Q: The target is a polymerase nucleotidyl transferase domain-containing protein from unclassified Candidatus Micrarchaeota.

Target sequence: MASKADLSIARKFKSELAKRIPLTKMILFGSRAHGKSGKESDFDFIIVSPKFKKMEWCDRSIRLYDCWKPLIPIDMLCYDPDEFEKYKKSLSTVKQAVEQGIVV

Starting nanobody sequence: EVQLVESGGGLVQPGGSLRLSCAASGFTSSDYLDSWVRQAPGKGLEWVSYISSDGSSINYADSVKGRFTISRDNSKNTLYLQMNSLRAEDTASYYCARYVLGSIDDDVWGQGTLVTVSS

Modelled complex:
């Protein structure tokens, strides 16, 4: 599915995130998870942490970009655990990521 | 100022048990989440468990579910981690951390307590 290089990048990112937040789940999804990515494709992640409770959506990822070292575009969907449980049933993007993505 | 101090680490044989404690002092906020995080030698940090300040939200990493139990005693301002059925891979420094909800900053970490699981 995902390339060995892409999984290594994802695991390093997980390690950096764990220094900042209680990271309860991280899912790599999109083209990188399926191994059909071009070299310029975004990395797409779902990031779950109770830390995001009471944070506005746009604020959740701002401080976490420092943890991303590659010069490759990244997209982060940051949810608290309650939102994640709700949205994996109701939002097609989240549902597909849960069903077809790679838990990192 | 908030301080977190871990204790209860030590050497234990596989299959054994330990109970870690984390004493909190100087804290006045009631909107927080307490967590255990561990770091095996040469490895990155791994979240283990969290509990909300009122005890209503508890969660565990899959690697410890069924073996570890997080709890708190608010009358003593103390967080606990009961670790049963310990395995060699549980060897790590264990830190307690207090996370302020709604902010990425302002978290407090303890100094850690070493748990070694070895024959």
């Amino acid at each position: 599915m995902a390339s060995k290089a892409d999984l290594s990048i994802a695991r390093k990112f997980k390690s950096e995130l764990a220094k900042r937040i209680p990271l309860t789940k991280m899912i790599l999804f999109g083209s990188r998870a399926h191994g059909k990515s071009g070299k310029e494709s975004d990395f797409d992640f779902i990031i779950v942490s109770p830390k995001f409770k009471k944070m506005e959506w746009c604020d959740r990822s701002i401080r976490l970009y420092d943890c991303w070292k590659p010069l490759i575009p990244i997209d982060m969907l940051c949810y608290d655990p309650d939102e994640f449980e709700k949205y994996k049933k109701s939002l097609s993007t989240v549902k597909q990521a849960v069903e077809q993505g790679i838990v990192v | 100022e908030v301080q977190l101090v871990e204790s209860g680490g030590g050497l234990v044989q596989p299959g054994g048990s330990l109970r870690l404690s984390c004493a909190a002092s100087g804290f006045t906020s009631s909107d927080y989440l307490d967590s255990w995080v561990r770091q095996a030698p040469g490895k990155g940090l791994e979240w283990v468990s969290y509990i909300s300040s009122d005890g209503s939200s508890i969660n565990y990493a899959d690697s410890v579910k069924g073996r570890f139990t997080i709890s708190r005693d608010n009358s003593k301002n103390t967080l606990y981690l009961q670790m049963n059925s310990l395995r060699a891979e549980d060897t790590a420094s264990y830190y307690c951390a207090r996370y302020v909800l709604g902010s990425i900053d302002d978290d407090v970490w303890g100094q850690g307590t070493l748990v070694t699981v070895s024959s």

A: The structures and binding outcomes discussed here are all computer predictions, not measurements.

Q: Numbering sequentially along each chain, what does Asp54→Gly do in the binder's CDR2?

A: The mutant ranks about level with its parent, the starting design, which is kept. Neither residue holds a steady target contact, probably explaining the indifference. Framework Leu45 gains a backbone hydrogen bond to target Ser15, without evident benefit.

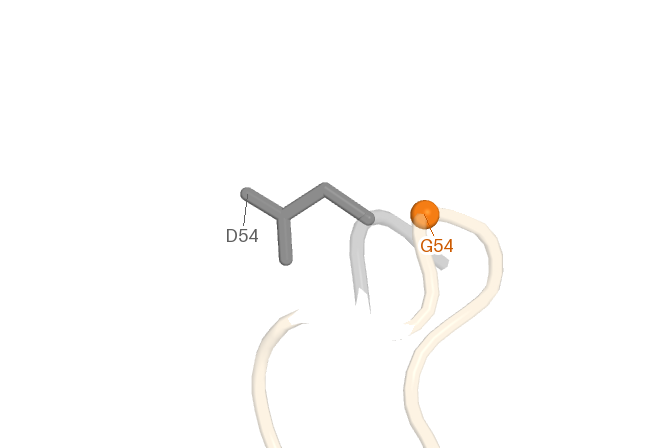
Asp54→Gly, with no target residue near enough to draw; close-ups show old side chains gray, new ones orange and target residues blue. Here and below, any dashes link polar atoms that lie close in one sampled model; the description keeps to bonds found in a majority of the models.

Q: What about Val100→Tyr in CDR3?

A: It ranks far worse. Valine only grazes target Lys51, yet with tyrosine the binder has no reliable placement. The large ring may not fit, though the contacts alone do not explain the loss.

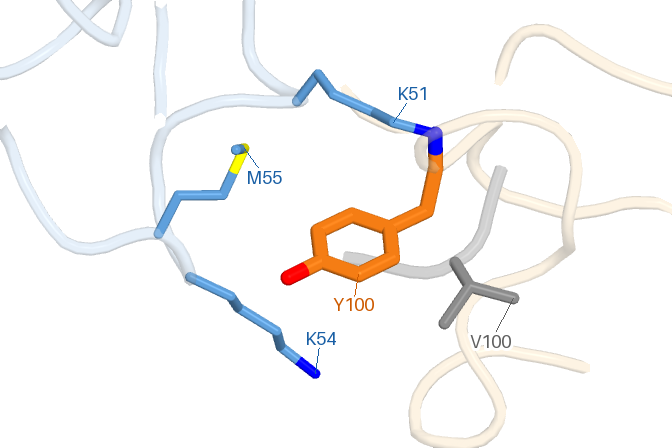
Val100→Tyr beside target Lys51, Lys54 and Met55.

Q: And Tyr99→Glu, Ser103→Gly and Asp105→Glu together in CDR3?

A: The modelled interaction gets much weaker, with no dependable pose. In the parent, Tyr99 rests against target Pro22 and Lys51, Ser103 makes a backbone hydrogen bond to that lysine, and Asp105 forms a salt bridge with target Arg63. Trading a ring for a charge beside proline may hurt, but the three effects cannot be separated.

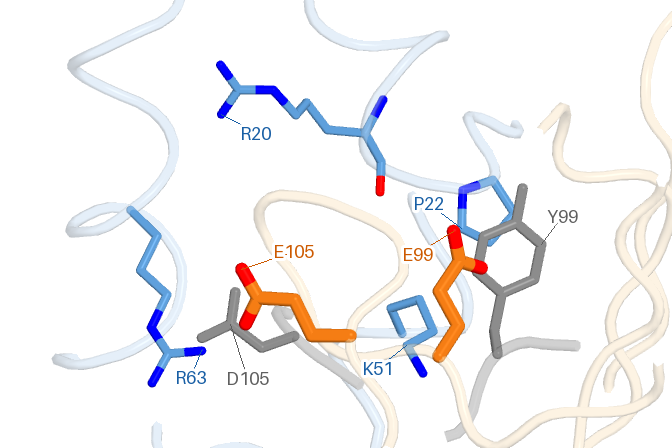
Tyr99→Glu and Asp105→Glu with target Arg20, Pro22, Lys51 and Arg63.

Q: How does Gly55→Ser in CDR2 fare?

A: It is predicted to be tolerated, and the parent stays. Neither glycine nor serine steadily engages the target, so the added hydroxyl apparently finds no partner there.

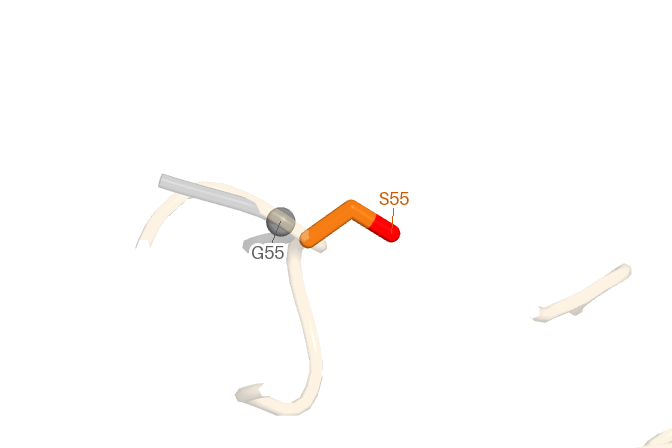
Gly55→Ser, with no target residue close enough to show.

Q: What happens with Gly102→Asp in CDR3?

A: The ranking hardly moves, so glycine is kept. Its backbone hydrogen bond to the backbone of target Lys53 disappears, and aspartate finds no steady partner despite nearby lysines. Binder Ile104 meanwhile shifts from target Arg63 to Lys51.

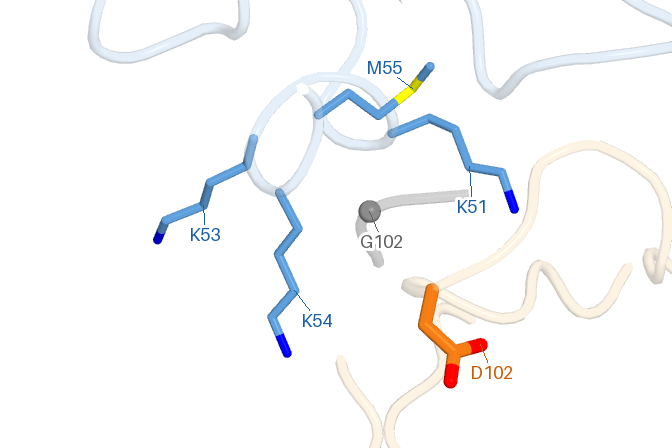
Gly102→Asp near target Lys51, Lys53, Lys54 and Met55.

Q: And Gly102→Ala with Asp105→Asn?

A: This pair is predicted to be tolerated too, and is not carried forward. Alanine loses the same backbone bond, while neutral asparagine reduces the salt bridge with target Arg63 to a glancing contact. Both links seem dispensable, although a new contact between binder Ile104 and target Lys51 may compensate.

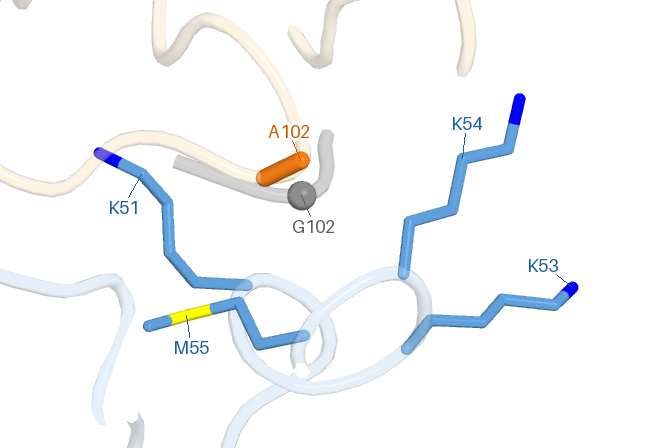
Gly102→Ala near target Lys51, Lys53, Lys54 and Met55.

Q: What of Tyr99→Met with Asp105→Gln?

A: The pair is predicted to be severely damaging. No trustworthy pose replaces the parent's ring contacts with target Pro22 and Lys51 or its salt bridge with Arg63. Since the previous mutant tolerates a neutral residue at 105, suspicion falls on losing the ring, without proof.

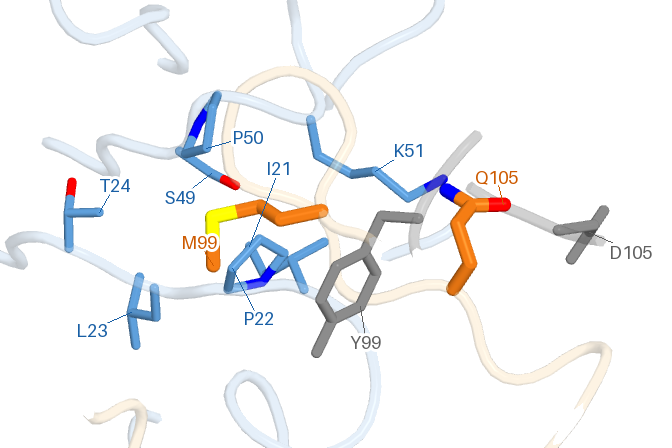
Tyr99→Met and Asp105→Gln laid onto the parent's pose, with target residues including Pro22, Pro50 and Lys51.

Q: How about Leu33→Asn in CDR1 with Tyr99→Leu?

A: This mutant ranks far worse and cannot be placed with confidence. The parent's Leu33 lies against target Pro50, and its Tyr99 against target Pro22 and Lys51. Prolines offer nonpolar faces, so either the polar asparagine or the missing ring could spoil the fit.

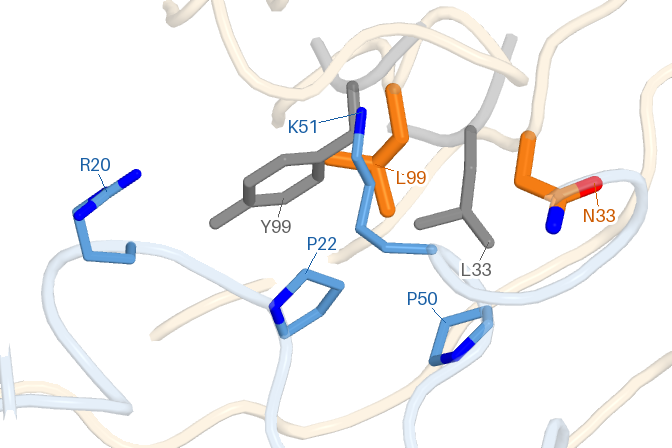
Leu33→Asn and Tyr99→Leu with target Arg20, Pro22, Pro50 and Lys51.

Q: What does Leu101→Ile do in CDR3?

A: The modelled interaction is essentially unchanged, and leucine stays. It brushes target Pro50 and Lys53, whereas isoleucine settles against Lys53 alone, seemingly an even trade between similar hydrophobic side chains.

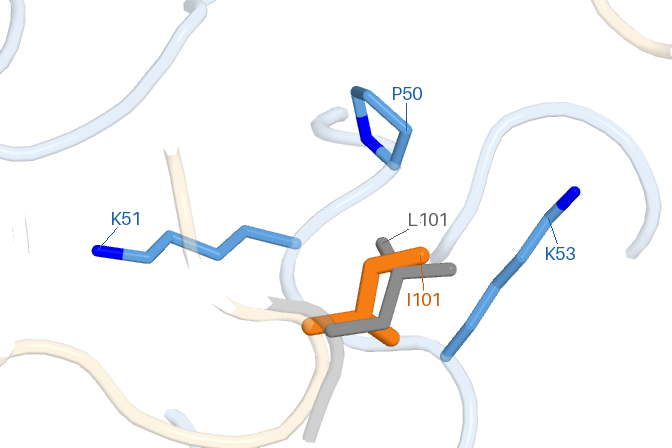
Leu101→Ile beside target Pro50, Lys51 and Lys53.

Q: And Ser35→Val in CDR1 with Tyr99→Phe and Gly102→Ser?

A: The mutant ranks better and becomes the parent. Val35 meets target Pro22, where serine had no steady contact, and Phe99 adds target Ile21 while keeping Pro22 and Lys51. Ser102 loses the backbone bond to target Lys53, and framework Trp47 leaves target Pro22. Better nonpolar coverage of this patch plausibly outweighs those losses, though no substitution can take sole credit.

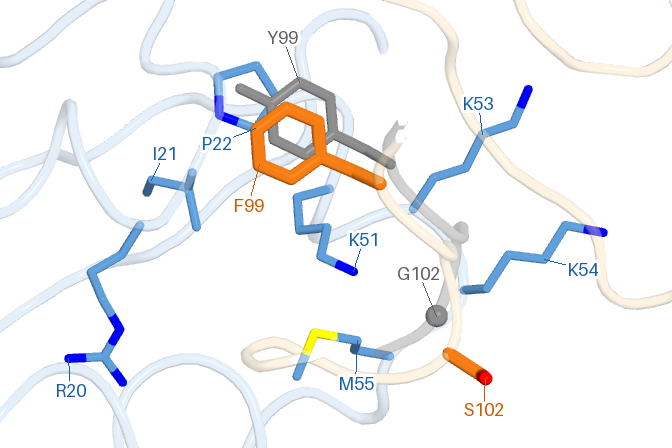
Tyr99→Phe and Gly102→Ser with target residues including Ile21, Pro22, Lys51 and Lys53.

Q: From that parent, what about Ser57→Asp in CDR2 with Ser102→Gly?

A: Together they are predicted to be advantageous, and both are carried forward. Ser57 only skims target Lys53, while aspartate forms a salt bridge with it. Position 102 has no steady contact before or after, so the new charge pair is the likelier cause, though it is not isolated.

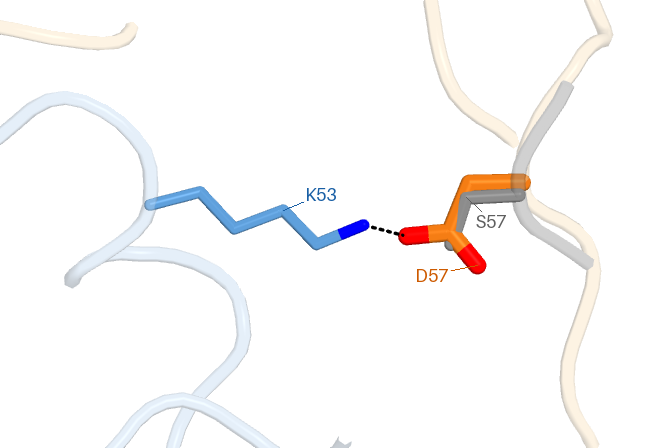
Ser57→Asp beside target Lys53.

Q: What follows from Asp57→Tyr with Ile104→Gln in CDR3?

A: The modelled interaction weakens sharply, leaving no credible pose. Tyrosine removes the charge that pairs with target Lys53, and glutamine puts a polar amide where isoleucine leans on target Arg63. Either change could contribute.

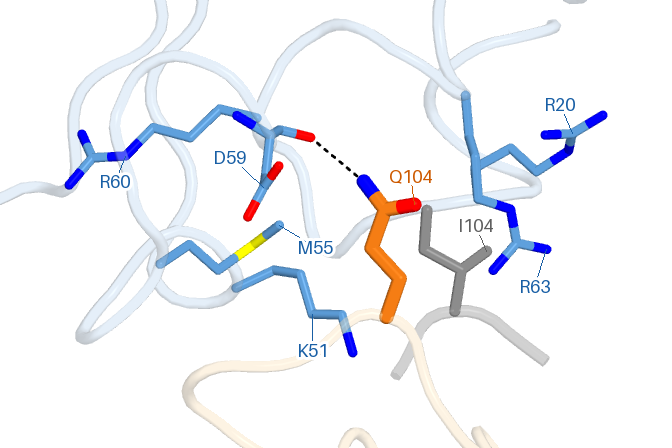
Ile104→Gln with target residues including Met55, Arg60 and Arg63.

Q: And Tyr50→Arg in CDR2 with Leu101→Met?

A: They rank far worse, and the binder's placement becomes uncertain. In the parent, Tyr50 covers target Pro50 and Leu101 sits against target Lys51. Arginine may be unwelcome near this lysine-rich loop, but methionine's share is unknown.

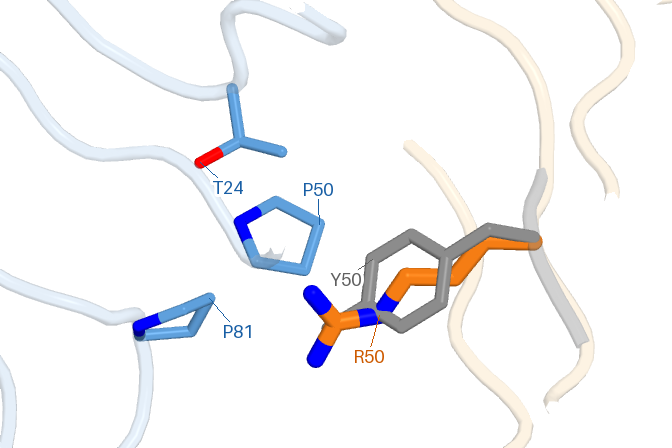
Tyr50→Arg laid onto the parent's pose, with target Thr24, Pro50 and Pro81.

Q: How does Ile104→Leu compare?

A: It ranks about the same, so isoleucine stays. Both isomers rest against target Arg63, suggesting that the exact branching matters little at this size.

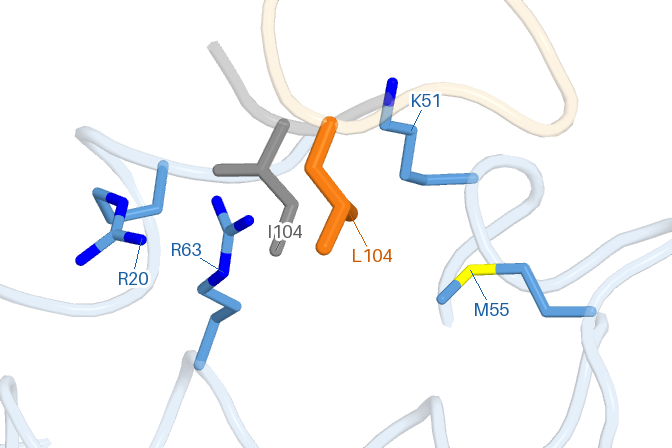
Ile104→Leu with target Arg20, Lys51, Met55 and Arg63.

Q: What about Phe99→Leu with Ile104→Glu?

A: This combination is predicted to be highly damaging. Leu99 keeps target Pro22 but loses Ile21 and Lys51. Glu104 still lies against target Arg63 and forms salt bridges with it and Arg20. Those bridges may not repay the lost ring and the cost of stripping water from a charge.

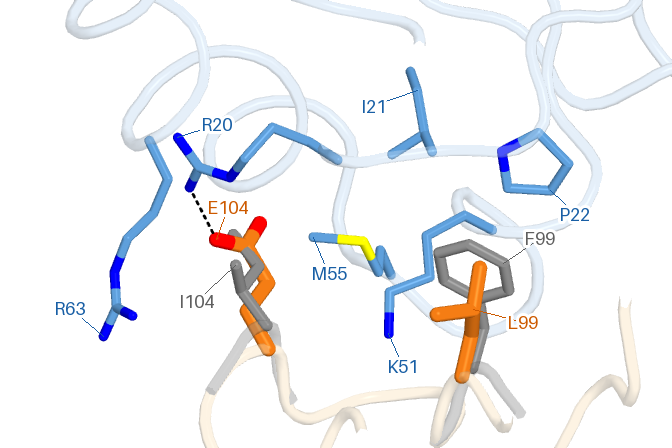
Phe99→Leu and Ile104→Glu with target residues including Arg20, Pro22 and Arg63.

Q: And Leu33→Tyr, Phe99→Leu and Ile104→Phe?

A: The mutant ranks far worse. Tyr33 keeps target Pro50 and adds a hydrogen bond to Lys53, while Phe104 extends from target Arg63 to Arg20, Ile21, Lys51, Met55 and Leu64. Leu99 retains target Ile21 and Pro22 but loses Lys51. These contacts do not readily explain the drop, although every mutant lacking an aromatic residue at 99 fares badly.

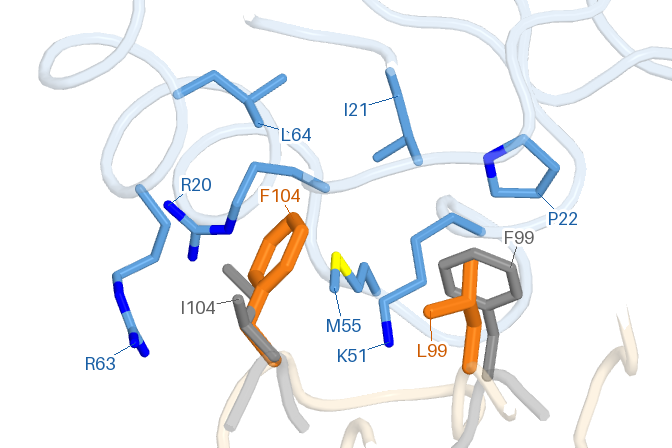
Phe99→Leu and Ile104→Phe with target residues including Ile21, Pro22, Arg63 and Leu64.

Q: What do Tyr50→Ile and, in CDR3, Asp107→Glu do?

A: They make the modelled interaction much weaker. Ile50 still touches target Pro50, but the longer Glu107 gives up aspartate's salt bridge with target Lys51 and lies against Arg20. Binder Phe99 also reaches target Arg20, Asp105 forms a salt bridge with it, and Ile104 meets target Leu64. The interface may shift unfavorably, through loss of the ring, the original bridge or both.

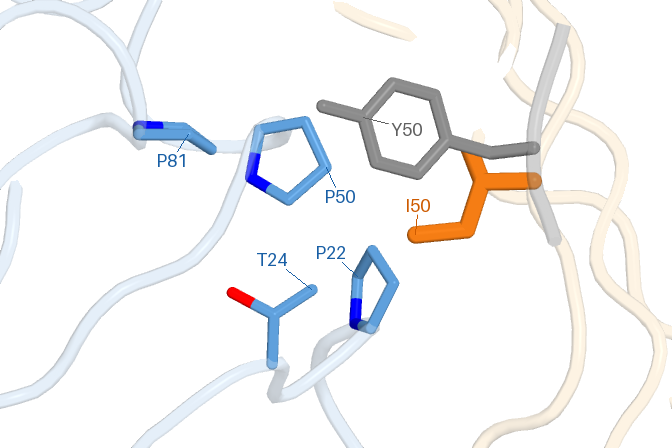
Tyr50→Ile with target Pro22, Thr24, Pro50 and Pro81.

Q: How about Val100→Leu with Leu101→Phe?

A: The pair is predicted to be tolerated, leaving the parent in place. Leu100 preserves the backbone hydrogen bond that valine now makes to target Lys51, while position 101 moves from that lysine to target Lys53 and Lys54. Binder Asp106 replaces Asp107 in the salt bridge with target Lys51, and Asp105 gains one with target Arg20. The exchanges appear to balance.

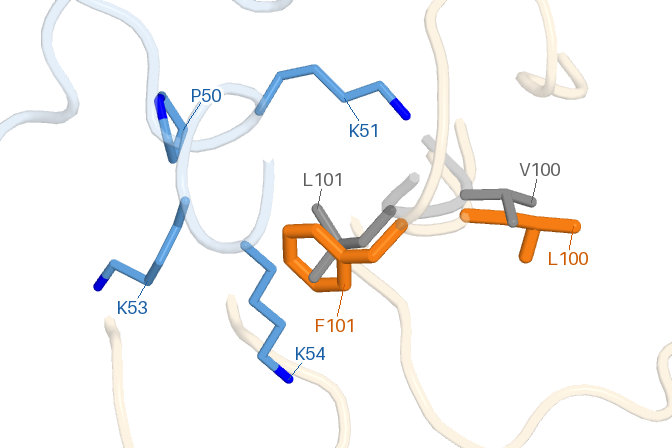
Val100→Leu and Leu101→Phe with target Pro50, Lys51, Lys53 and Lys54.

Q: And Ile104→Trp?

A: It ranks far better and becomes the parent. Where isoleucine rests only on target Arg63, tryptophan contacts Ile21, Lys51, Phe52, Met55, Arg60, Arg63 and Leu64, and hydrogen-bonds to the backbone of target Asp59. As the only substitution, it earns the credit. Its broad indole probably fills a pocket of hydrophobic groups and lysine and arginine stems, with the ring NH donating the hydrogen bond.

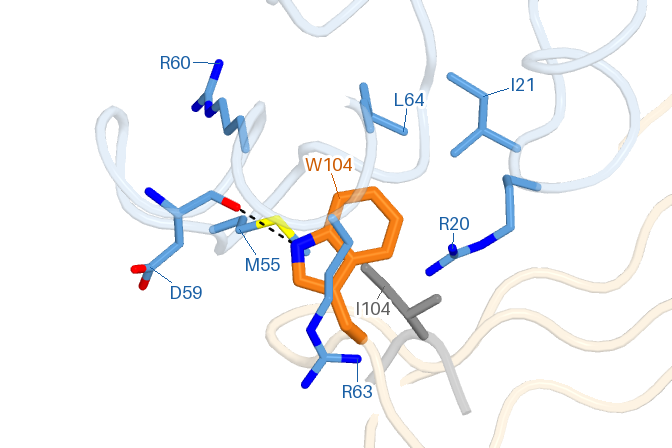
Ile104→Trp with target residues including Ile21, Met55, Asp59, Arg63 and Leu64.

Q: Which design ranks best overall?

A: That mutant, which carries Ser35→Val, Ser57→Asp, Tyr99→Phe and Ile104→Trp. It ranks far better than the start, and its interface is predicted with confidence.

Final sequence: EVQLVESGGGLVQPGGSLRLSCAASGFTSSDYLDVWVRQAPGKGLEWVSYISSDGSDINYADSVKGRFTISRDNSKNTLYLQMNSLRAEDTASYYCARFVLGSWDDDVWGQGTLVTVSS

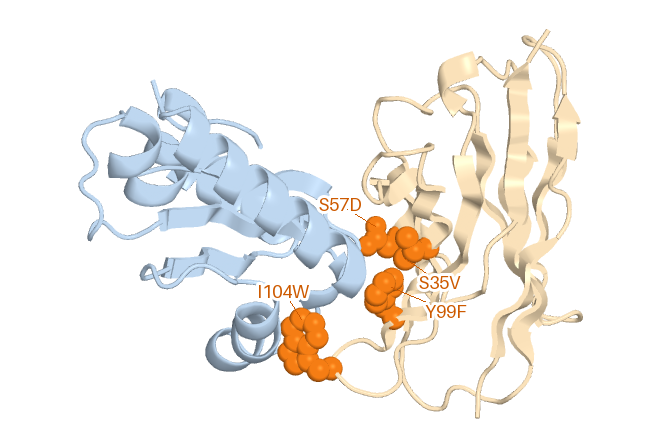
The final complex, with the target pale blue, the binder pale orange and side chains that differ from the start as orange spheres.

Q: So what does this target want from a binder?

A: The predictions favor two aromatic anchors in CDR3: most clearly tryptophan at 104, among target Met55, Arg63 and Leu64, and also a ring at 99, over target Pro22 and Lys51. Nonpolar contacts surround them, with binder Val35 on target Pro22, binder Leu33 and Tyr50 on target Pro50, and framework Leu45 and Trp47 along target Ala18, Lys19, Leu23 and Thr24.

Acidic partners for the basic surface also appear favored. Binder Asp31, Asp57, Asp105 and Asp107 pair with target Lys54, Lys53, Arg63 and Lys51 respectively, though the Asp105 bridge seems dispensable. Backbone hydrogen bonds from binder positions 100 and 103 further hold target Lys51, while binder positions 54, 55, 101 and 102 allow some variation.

The predictions disfavor tyrosine at 100. Less certainly, because the substitutions come in combinations, they argue against removing the rings at 50 and 99 or placing glutamine or glutamate at 104. Extra contacts alone do not ensure stronger predicted binding.